# Mutating a minibinder against an AbrB/MazE/SpoVT family protein

The target is an AbrB/MazE/SpoVT family DNA-binding domain-containing protein. Its site lies mainly along the helices in the latter half of the sequence shown, where hydrophobic side chains are interspersed with charged ones.

Target sequence: MPIVKIGRSRQITIPKKLFDALALKEGDYVEVERRGNRIILTPKLLLDREEAKAELFKLIDRIRKRNEDLRPEEVEEIIAEALEEVRAKKR

The starting binder has 64 residues and three helices: QSEEEIEEDVEAAVRIFKRFLERSGKESEEDEEELALFASIVRHLAREENAERVLEVVEEAFGL

Backbone model:
């Protein structure tokens, strides 16, 4: 668990592993909230709707290419299983 | 749409992506980062639009 020193002007450096795990990039924004004895940083997307959709499709396309050996029936099965798992939790 | 229905639709979309991600057999930091990014984008769009519609878009994109 990384420990960081608070610098001037209340600045901290987010450890690289945490930064990358949240898919943050330099220039991105975080929403900051105090919760009891904690400060919570939550990534905040300031993308417009079209930019967000473009990023969504880019990610999907990349994963589909990694799974291009699947037949259409197998793809539909994976989707159906994921949806059924969420539905089952309702009960 | 209730908050519970919104969370369920977001969870479904994220789970679809996660299932395909896991098939490649990696548990790398890059895959964790990609999943986290996907989830944040889905939540963003669900807040800006309709979570059910976002889920439909994800289903179509993976199925087509």

Every gain, loss and neutral effect described here, like every structure, is a computational estimate rather than a measurement. Each mutant is made from the best design so far, the incumbent, and compared with it. All mutations are in the binder.

## A61R

Problem: A61, in helix 3, touches target F57 and I60 and makes a backbone hydrogen bond to R64. With A61R, would the binder be predicted to hold on more firmly?

Solution: Yes, more firmly, and this mutant becomes the incumbent. Arginine keeps the hydrophobic contacts and trades the hydrogen bond for a salt bridge to target D61, while binder V58 meets target I60. A long stem with a polar tip probably suits this edge of a hydrophobic patch.

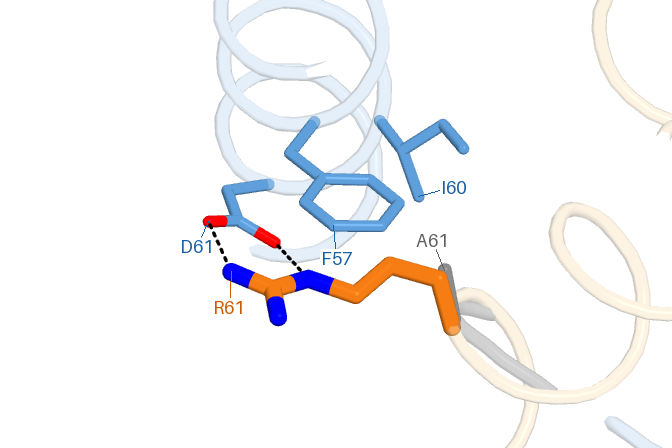
A61R beside target F57, I60 and D61, with the old side chain gray, the new one orange and target residues blue. Only one of the repeated predictions is pictured each time, with dashes for its possible hydrogen bonds; the text follows the consensus of the predictions, so the two can differ.

## E8I

Problem: E8, in helix 1, rests against target K90. Is predicted binding gained or reduced with E8I?

Solution: Neither; it's essentially unchanged, and the incumbent stays. Isoleucine also touches only target K90, apparently finding no use for its hydrophobicity.

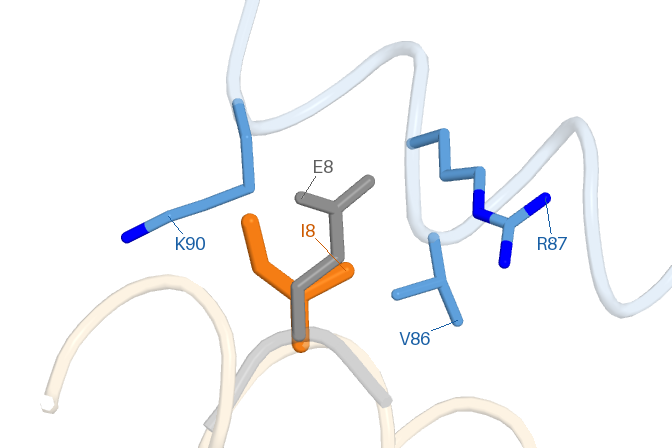
E8I with target V86, R87 and K90.

## A12V+R61W

Problem: A12, in helix 1, touches target V86, while R61 meets target F57, I60 and D61. Is A12V+R61W a predicted gain-of-affinity change?

Solution: No, it reduces predicted affinity and is dropped. Valine adds target L83, which binder L55 loses, and tryptophan leaves arginine's partners for target I79. Abandoning that patch may be the cost, but neither mutation is tested alone.

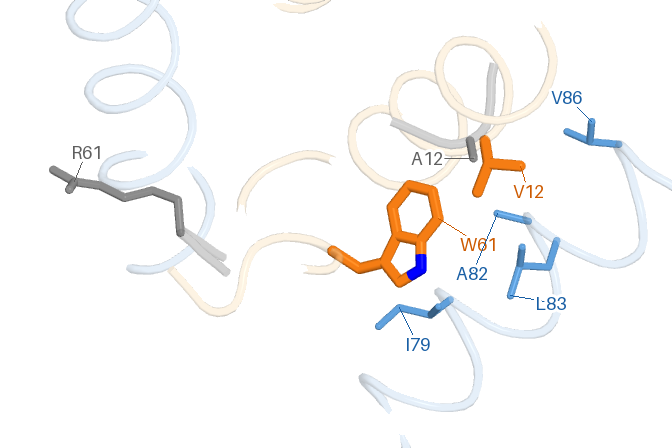
A12V+R61W with target I79, A82, L83 and V86, the old binder overlaid on the new pose.

## E33R

Problem: E33, in helix 2, lies against the similarly charged target D20. Is modelled binding preserved, improved or reduced following E33R?

Solution: Preserved, so E33 stays. Arginine forms a salt bridge with target D20 but approaches the positive K16, possibly exchanging one repulsion for another. Binder E8 also pairs with target K90.

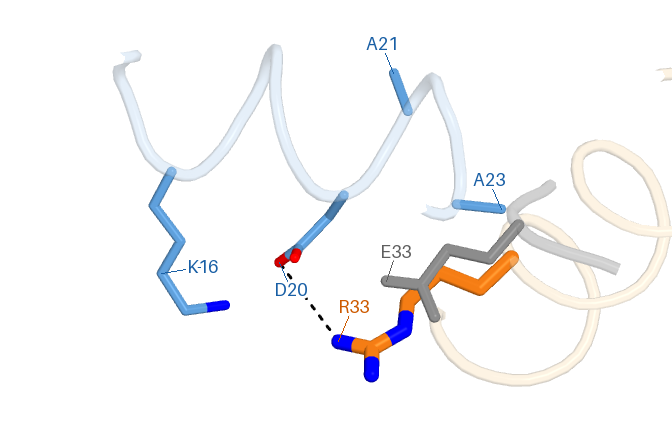
E33R with target K16, D20, A21 and A23.

## D9R+I41H

Problem: D9, in helix 1, has no lasting target contact; I41, in helix 2, touches target L45, A52, E55 and L56. Is D9R+I41H a predicted gain, a loss or neutral?

Solution: Neutral, and neither is kept. Arginine finds no partner, and histidine retains only target E55 and L56. New contacts from binder V42 to target L56 and binder L45 to target R49 may compensate.

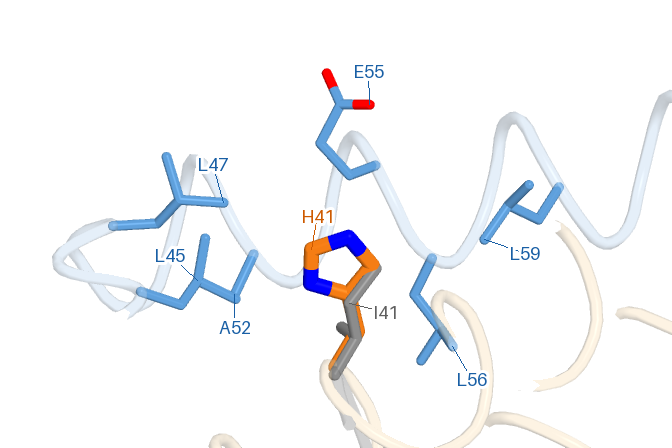
I41H with target L45, A52, E55 and L56.

## E8Y+E33R

Problem: E8 touches target K90, and E33 sits by target D20. Would E8Y+E33R be expected to tighten the binder's hold?

Solution: No, the predicted hold is about as firm as before, and the incumbent stands. Tyrosine spreads over target V86, R87 and K90, while arginine touches target D20 without a salt bridge. Both positions seem peripheral.

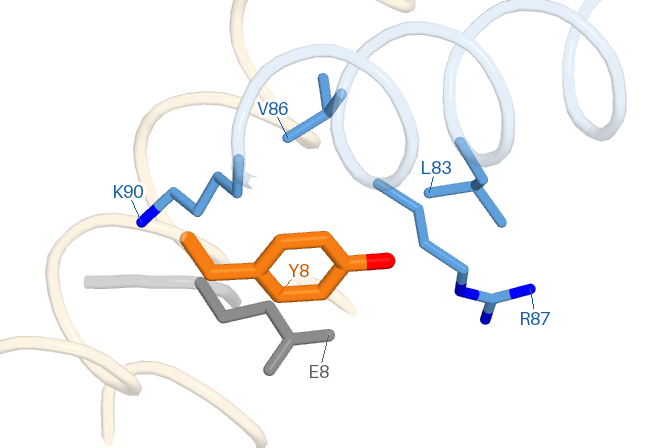
E8Y with target L83, V86, R87 and K90.

## R61M

Problem: R61 lies across target F57 and I60 and pairs with D61. Is computed binding gained or reduced with R61M?

Solution: Reduced, so arginine stays. Methionine still covers target F57 and I60 but cannot form the salt bridge, suggesting that hydrophobic contact alone falls short here.

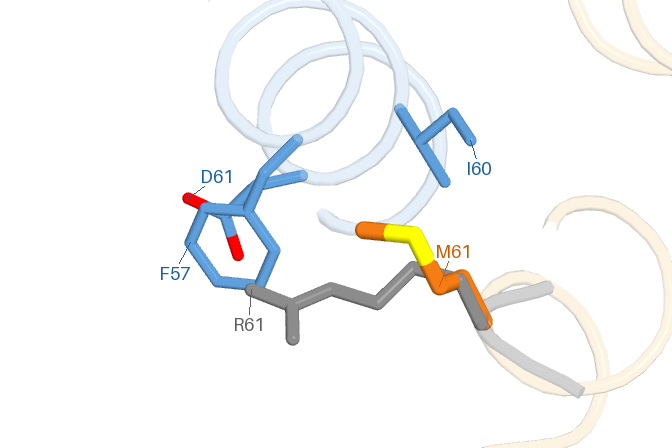
R61M with target F57, I60 and D61.

## R15E

Problem: R15, in helix 1, touches target A82 and V86, pairs with E85 and sits near the positive K89. Does R15E raise predicted affinity?

Solution: No, predicted affinity is about unchanged, and R15 remains. Glutamate keeps the hydrophobic contacts but now faces target E85 with a like charge, and binder R19 meets target E81. The original salt bridge may be worth little, given the repulsion beside it.

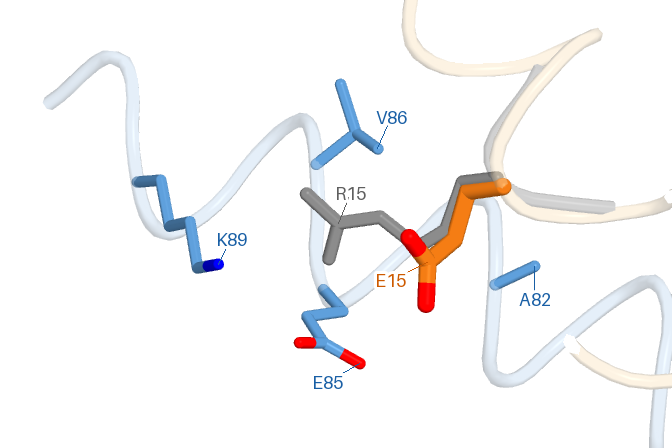
R15E with target A82, E85, V86 and K89.

## E59P

Problem: E59, in helix 3, only grazes target I79 and L83. Is predicted binding preserved, improved or reduced following E59P?

Solution: Preserved, and the incumbent stays. Proline settles against target I79. Binder E49 loses its salt bridge to target R49, but binder L45 and N50 now contact that arginine, and binder V42 reaches target L56. These shifts may balance out, despite proline's tendency to disturb helices.

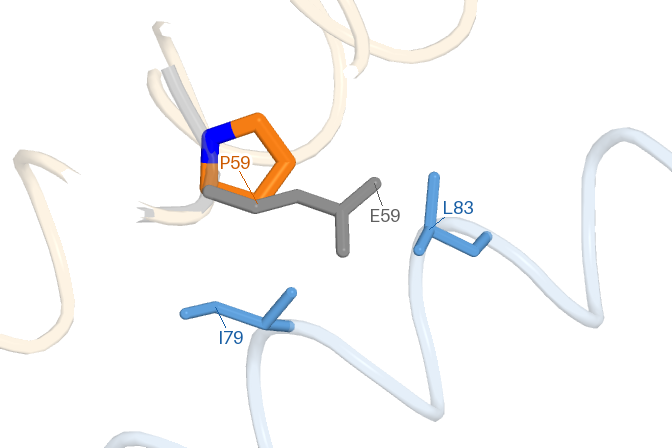
E59P with target I79 and L83.

## R19K+G63L

Problem: R19, in helix 1, touches target I78 and pairs with E85; G63, in helix 3, just brushes target V75 and I79. Is R19K+G63L a gain, a loss or neutral for predicted binding?

Solution: A gain, and both mutations enter the incumbent. Lysine lies along target I78, E81 and A82, with salt bridges to E81 and E85. Leucine covers target V75, E76 and I79, a surface that glycine has no side chain to fill. Charge pairing, hydrophobic burial or both could be responsible.

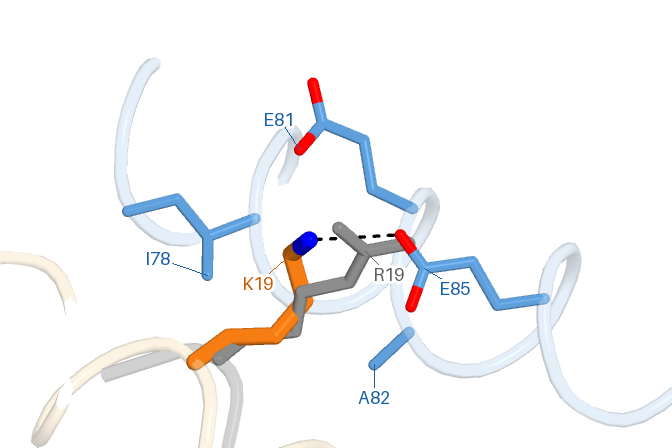
R19K with target I78, E81, A82 and E85.

## E48M

Problem: E48, in helix 2, makes no persistent target contact. With E48M, would the modelled binder hold on more firmly?

Solution: No, about as firmly as before, so E48 stays. Methionine reaches target D48 and R49, and binder S24 gains a hydrogen bond to target N67. Those charged neighbours probably offer methionine little hydrophobic burial.

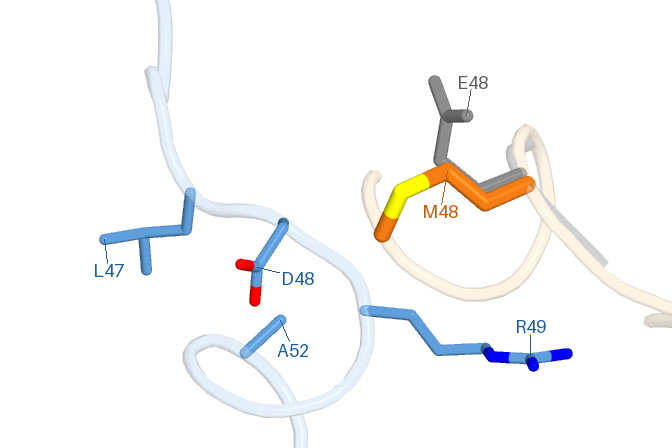
E48M with target L47, D48, R49 and A52.

## E59K

Problem: In the present incumbent, E59 rests on target I79. Is predicted binding gained or reduced with E59K?

Solution: Neither, and the mutation is set aside. Lysine touches the same residue, and with no salt bridge before or after, the sign of the charge seems unimportant.

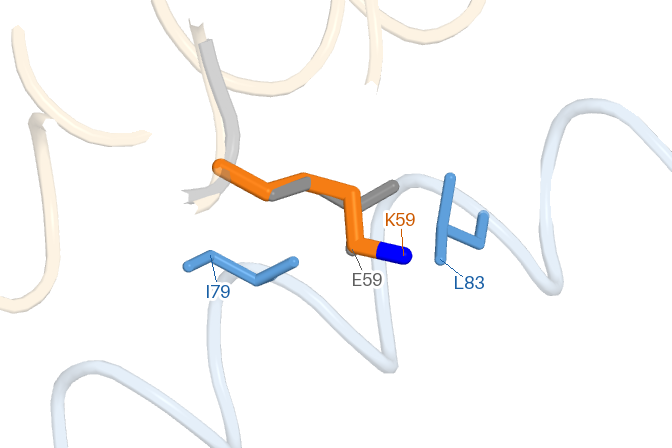
E59K with target I79 and L83.

## R61Q

Problem: R61 covers target F57 and I60 and forms a salt bridge with D61. Is R61Q a predicted gain-of-affinity substitution?

Solution: No, computed affinity is about the same, and arginine remains. Glutamine keeps the hydrophobic contacts, loses the salt bridge and makes a backbone hydrogen bond to target R64, as contacts shift elsewhere. Since alanine and methionine trail arginine, length combined with polarity may matter more than charge itself.

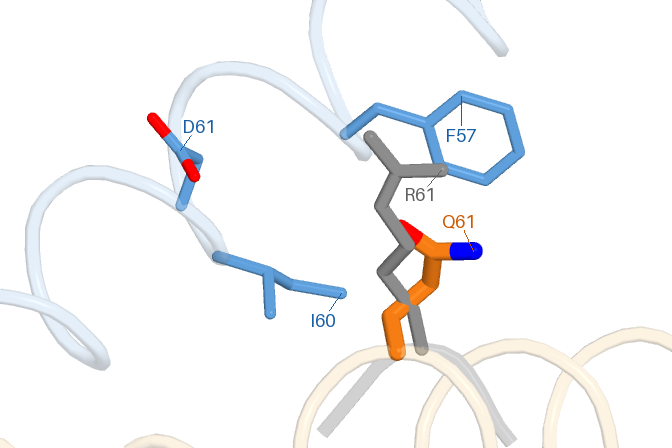
R61Q with target F57, I60 and D61.

## I41V+V57F

Problem: I41 touches target A52, E55 and L56; V57, in helix 3, touches target F57. Is computed binding preserved, improved or reduced following I41V+V57F?

Solution: Preserved, and neither is carried forward. Valine exchanges target A52 for L45, phenylalanine adds target K53, and binder V58 meets target L56. Both positions may tolerate a change in size, or the effects may cancel.

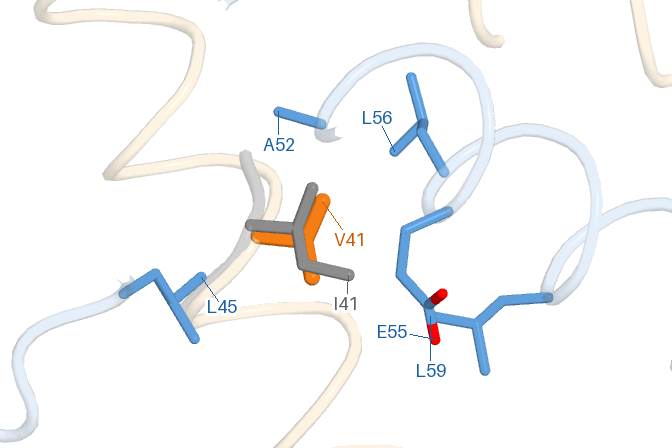
I41V with target L45, A52, E55 and L56.

## I16W

Problem: I16, in helix 1, sits against target I79 and A82. Does I16W count as a gain, a loss or neutral for predicted binding?

Solution: A large loss, so isoleucine stays. Tryptophan has the same partners, but binder R15, F38 and L63 lose target V86, I60 and E76, respectively, while binder F62 gains target V75. The bulky ring probably pushes a closely fitted interface out of register.

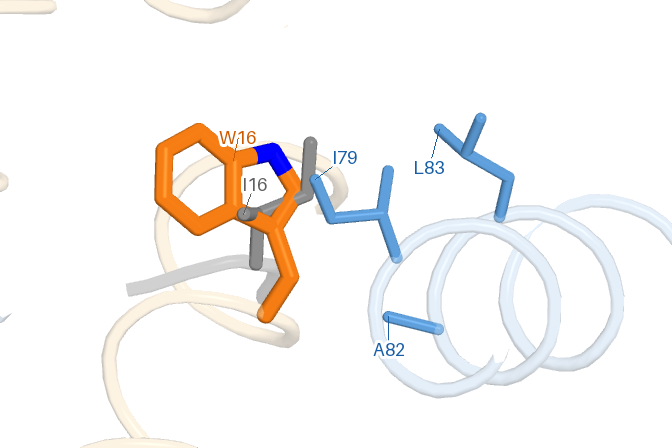
I16W with target I79, A82 and L83.

## E11D+L21M

Problem: In helix 1, E11 touches target V86 and pairs with K89, while binder L21 touches target I63. Would E11D+L21M give a firmer predicted hold?

Solution: No, about as firm as before, and the incumbent stands. Both hydrophobic contacts survive, but the salt bridge to target K89 disappears, as does that from binder E34 to target R66. Neither bridge appears essential.

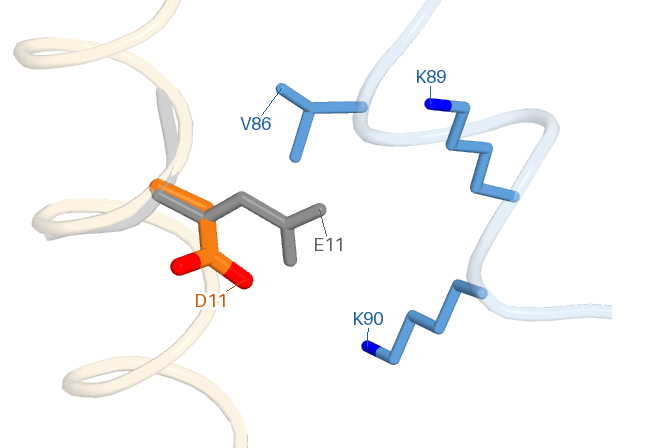
E11D with target V86, K89 and K90.

## L63M

Problem: L63 covers target V75, E76 and I79. Is modelled binding gained or reduced with L63M?

Solution: Reduced, so leucine stays. Methionine leaves that patch and merely grazes target R64. Amid other shifts, binder E49 loses target R49 and binder L55 loses target L83. Branched leucine probably seats better here than the more flexible methionine.

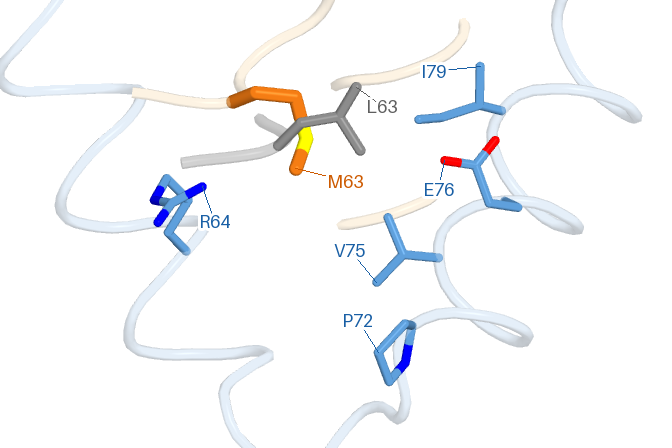
L63M with target R64, V75, E76 and I79.

## K26E+L55S

Problem: K26, in a loop, skims target R66; L55, in helix 3, touches target L83. Does K26E+L55S improve predicted affinity?

Solution: No, it is about unchanged, and neither is kept. Neither new residue contacts the target steadily, while binder F20 picks up target I79. The lost contacts seem dispensable, or else are compensated.

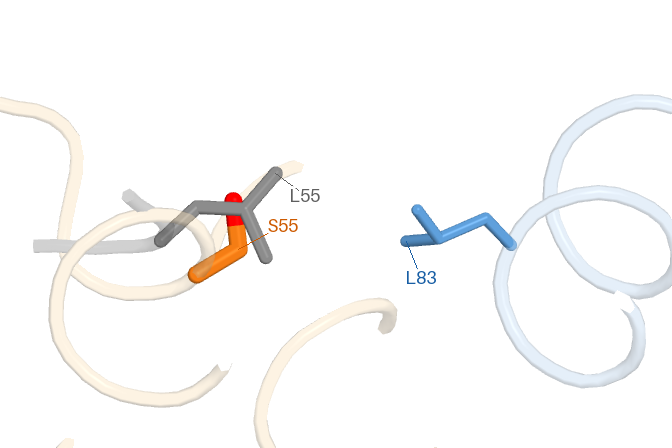
L55S with target L83.

## F20M

Problem: F20, in helix 1, nestles among target I63, N67, L70, V75 and I78, with a backbone hydrogen bond to N67. Is predicted binding preserved, improved or reduced following F20M?

Solution: Reduced, so phenylalanine stays. Methionine keeps the hydrogen bond but no longer reaches target L70, V75 or I78, and binder F62 loses target I63. The broad ring likely fills this pocket as a slender chain cannot.

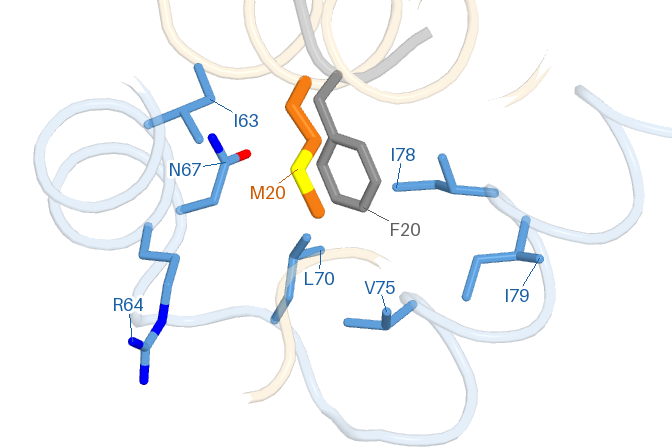
F20M with target I63, N67, L70, V75 and I78.

## R19K+A61R+G63L

The best design overall carries these mutations. It is predicted to bind better than the start, and its interface is modelled with confidence.

Final sequence: QSEEEIEEDVEAAVRIFKKFLERSGKESEEDEEELALFASIVRHLAREENAERVLEVVEERFLL

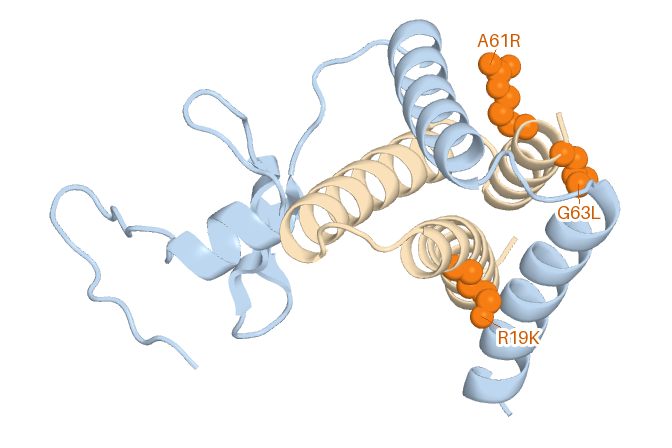
The final complex, with the target pale blue, the binder pale orange and side chains that differ from the start as orange spheres.

## What this target wants from a binder

The predictions favor closely fitted hydrophobic side chains: an aromatic ring at binder position 20, a modest aliphatic residue at 16 against target I79 and A82, and leucine at 63 over target V75 and I79. Binder F17, L37, F38 and F62 cover the target's L56, L59, I60 and I63 stripe, although no mutant tests them.

At binder position 61, they favor a long, polar-tipped residue, arginine or glutamine. Lysine at 19 complements target E81 and E85, but its separate contribution is unknown.

The changes to avoid, by these predictions, are tryptophan at 16 above all, methionine at 20, 61 or 63, and the combination A12V+R61W. Reversing the charge at binder positions 15, 33 or 59, or adding hydrophobic surface at 8 or 48, brings no clear computed benefit.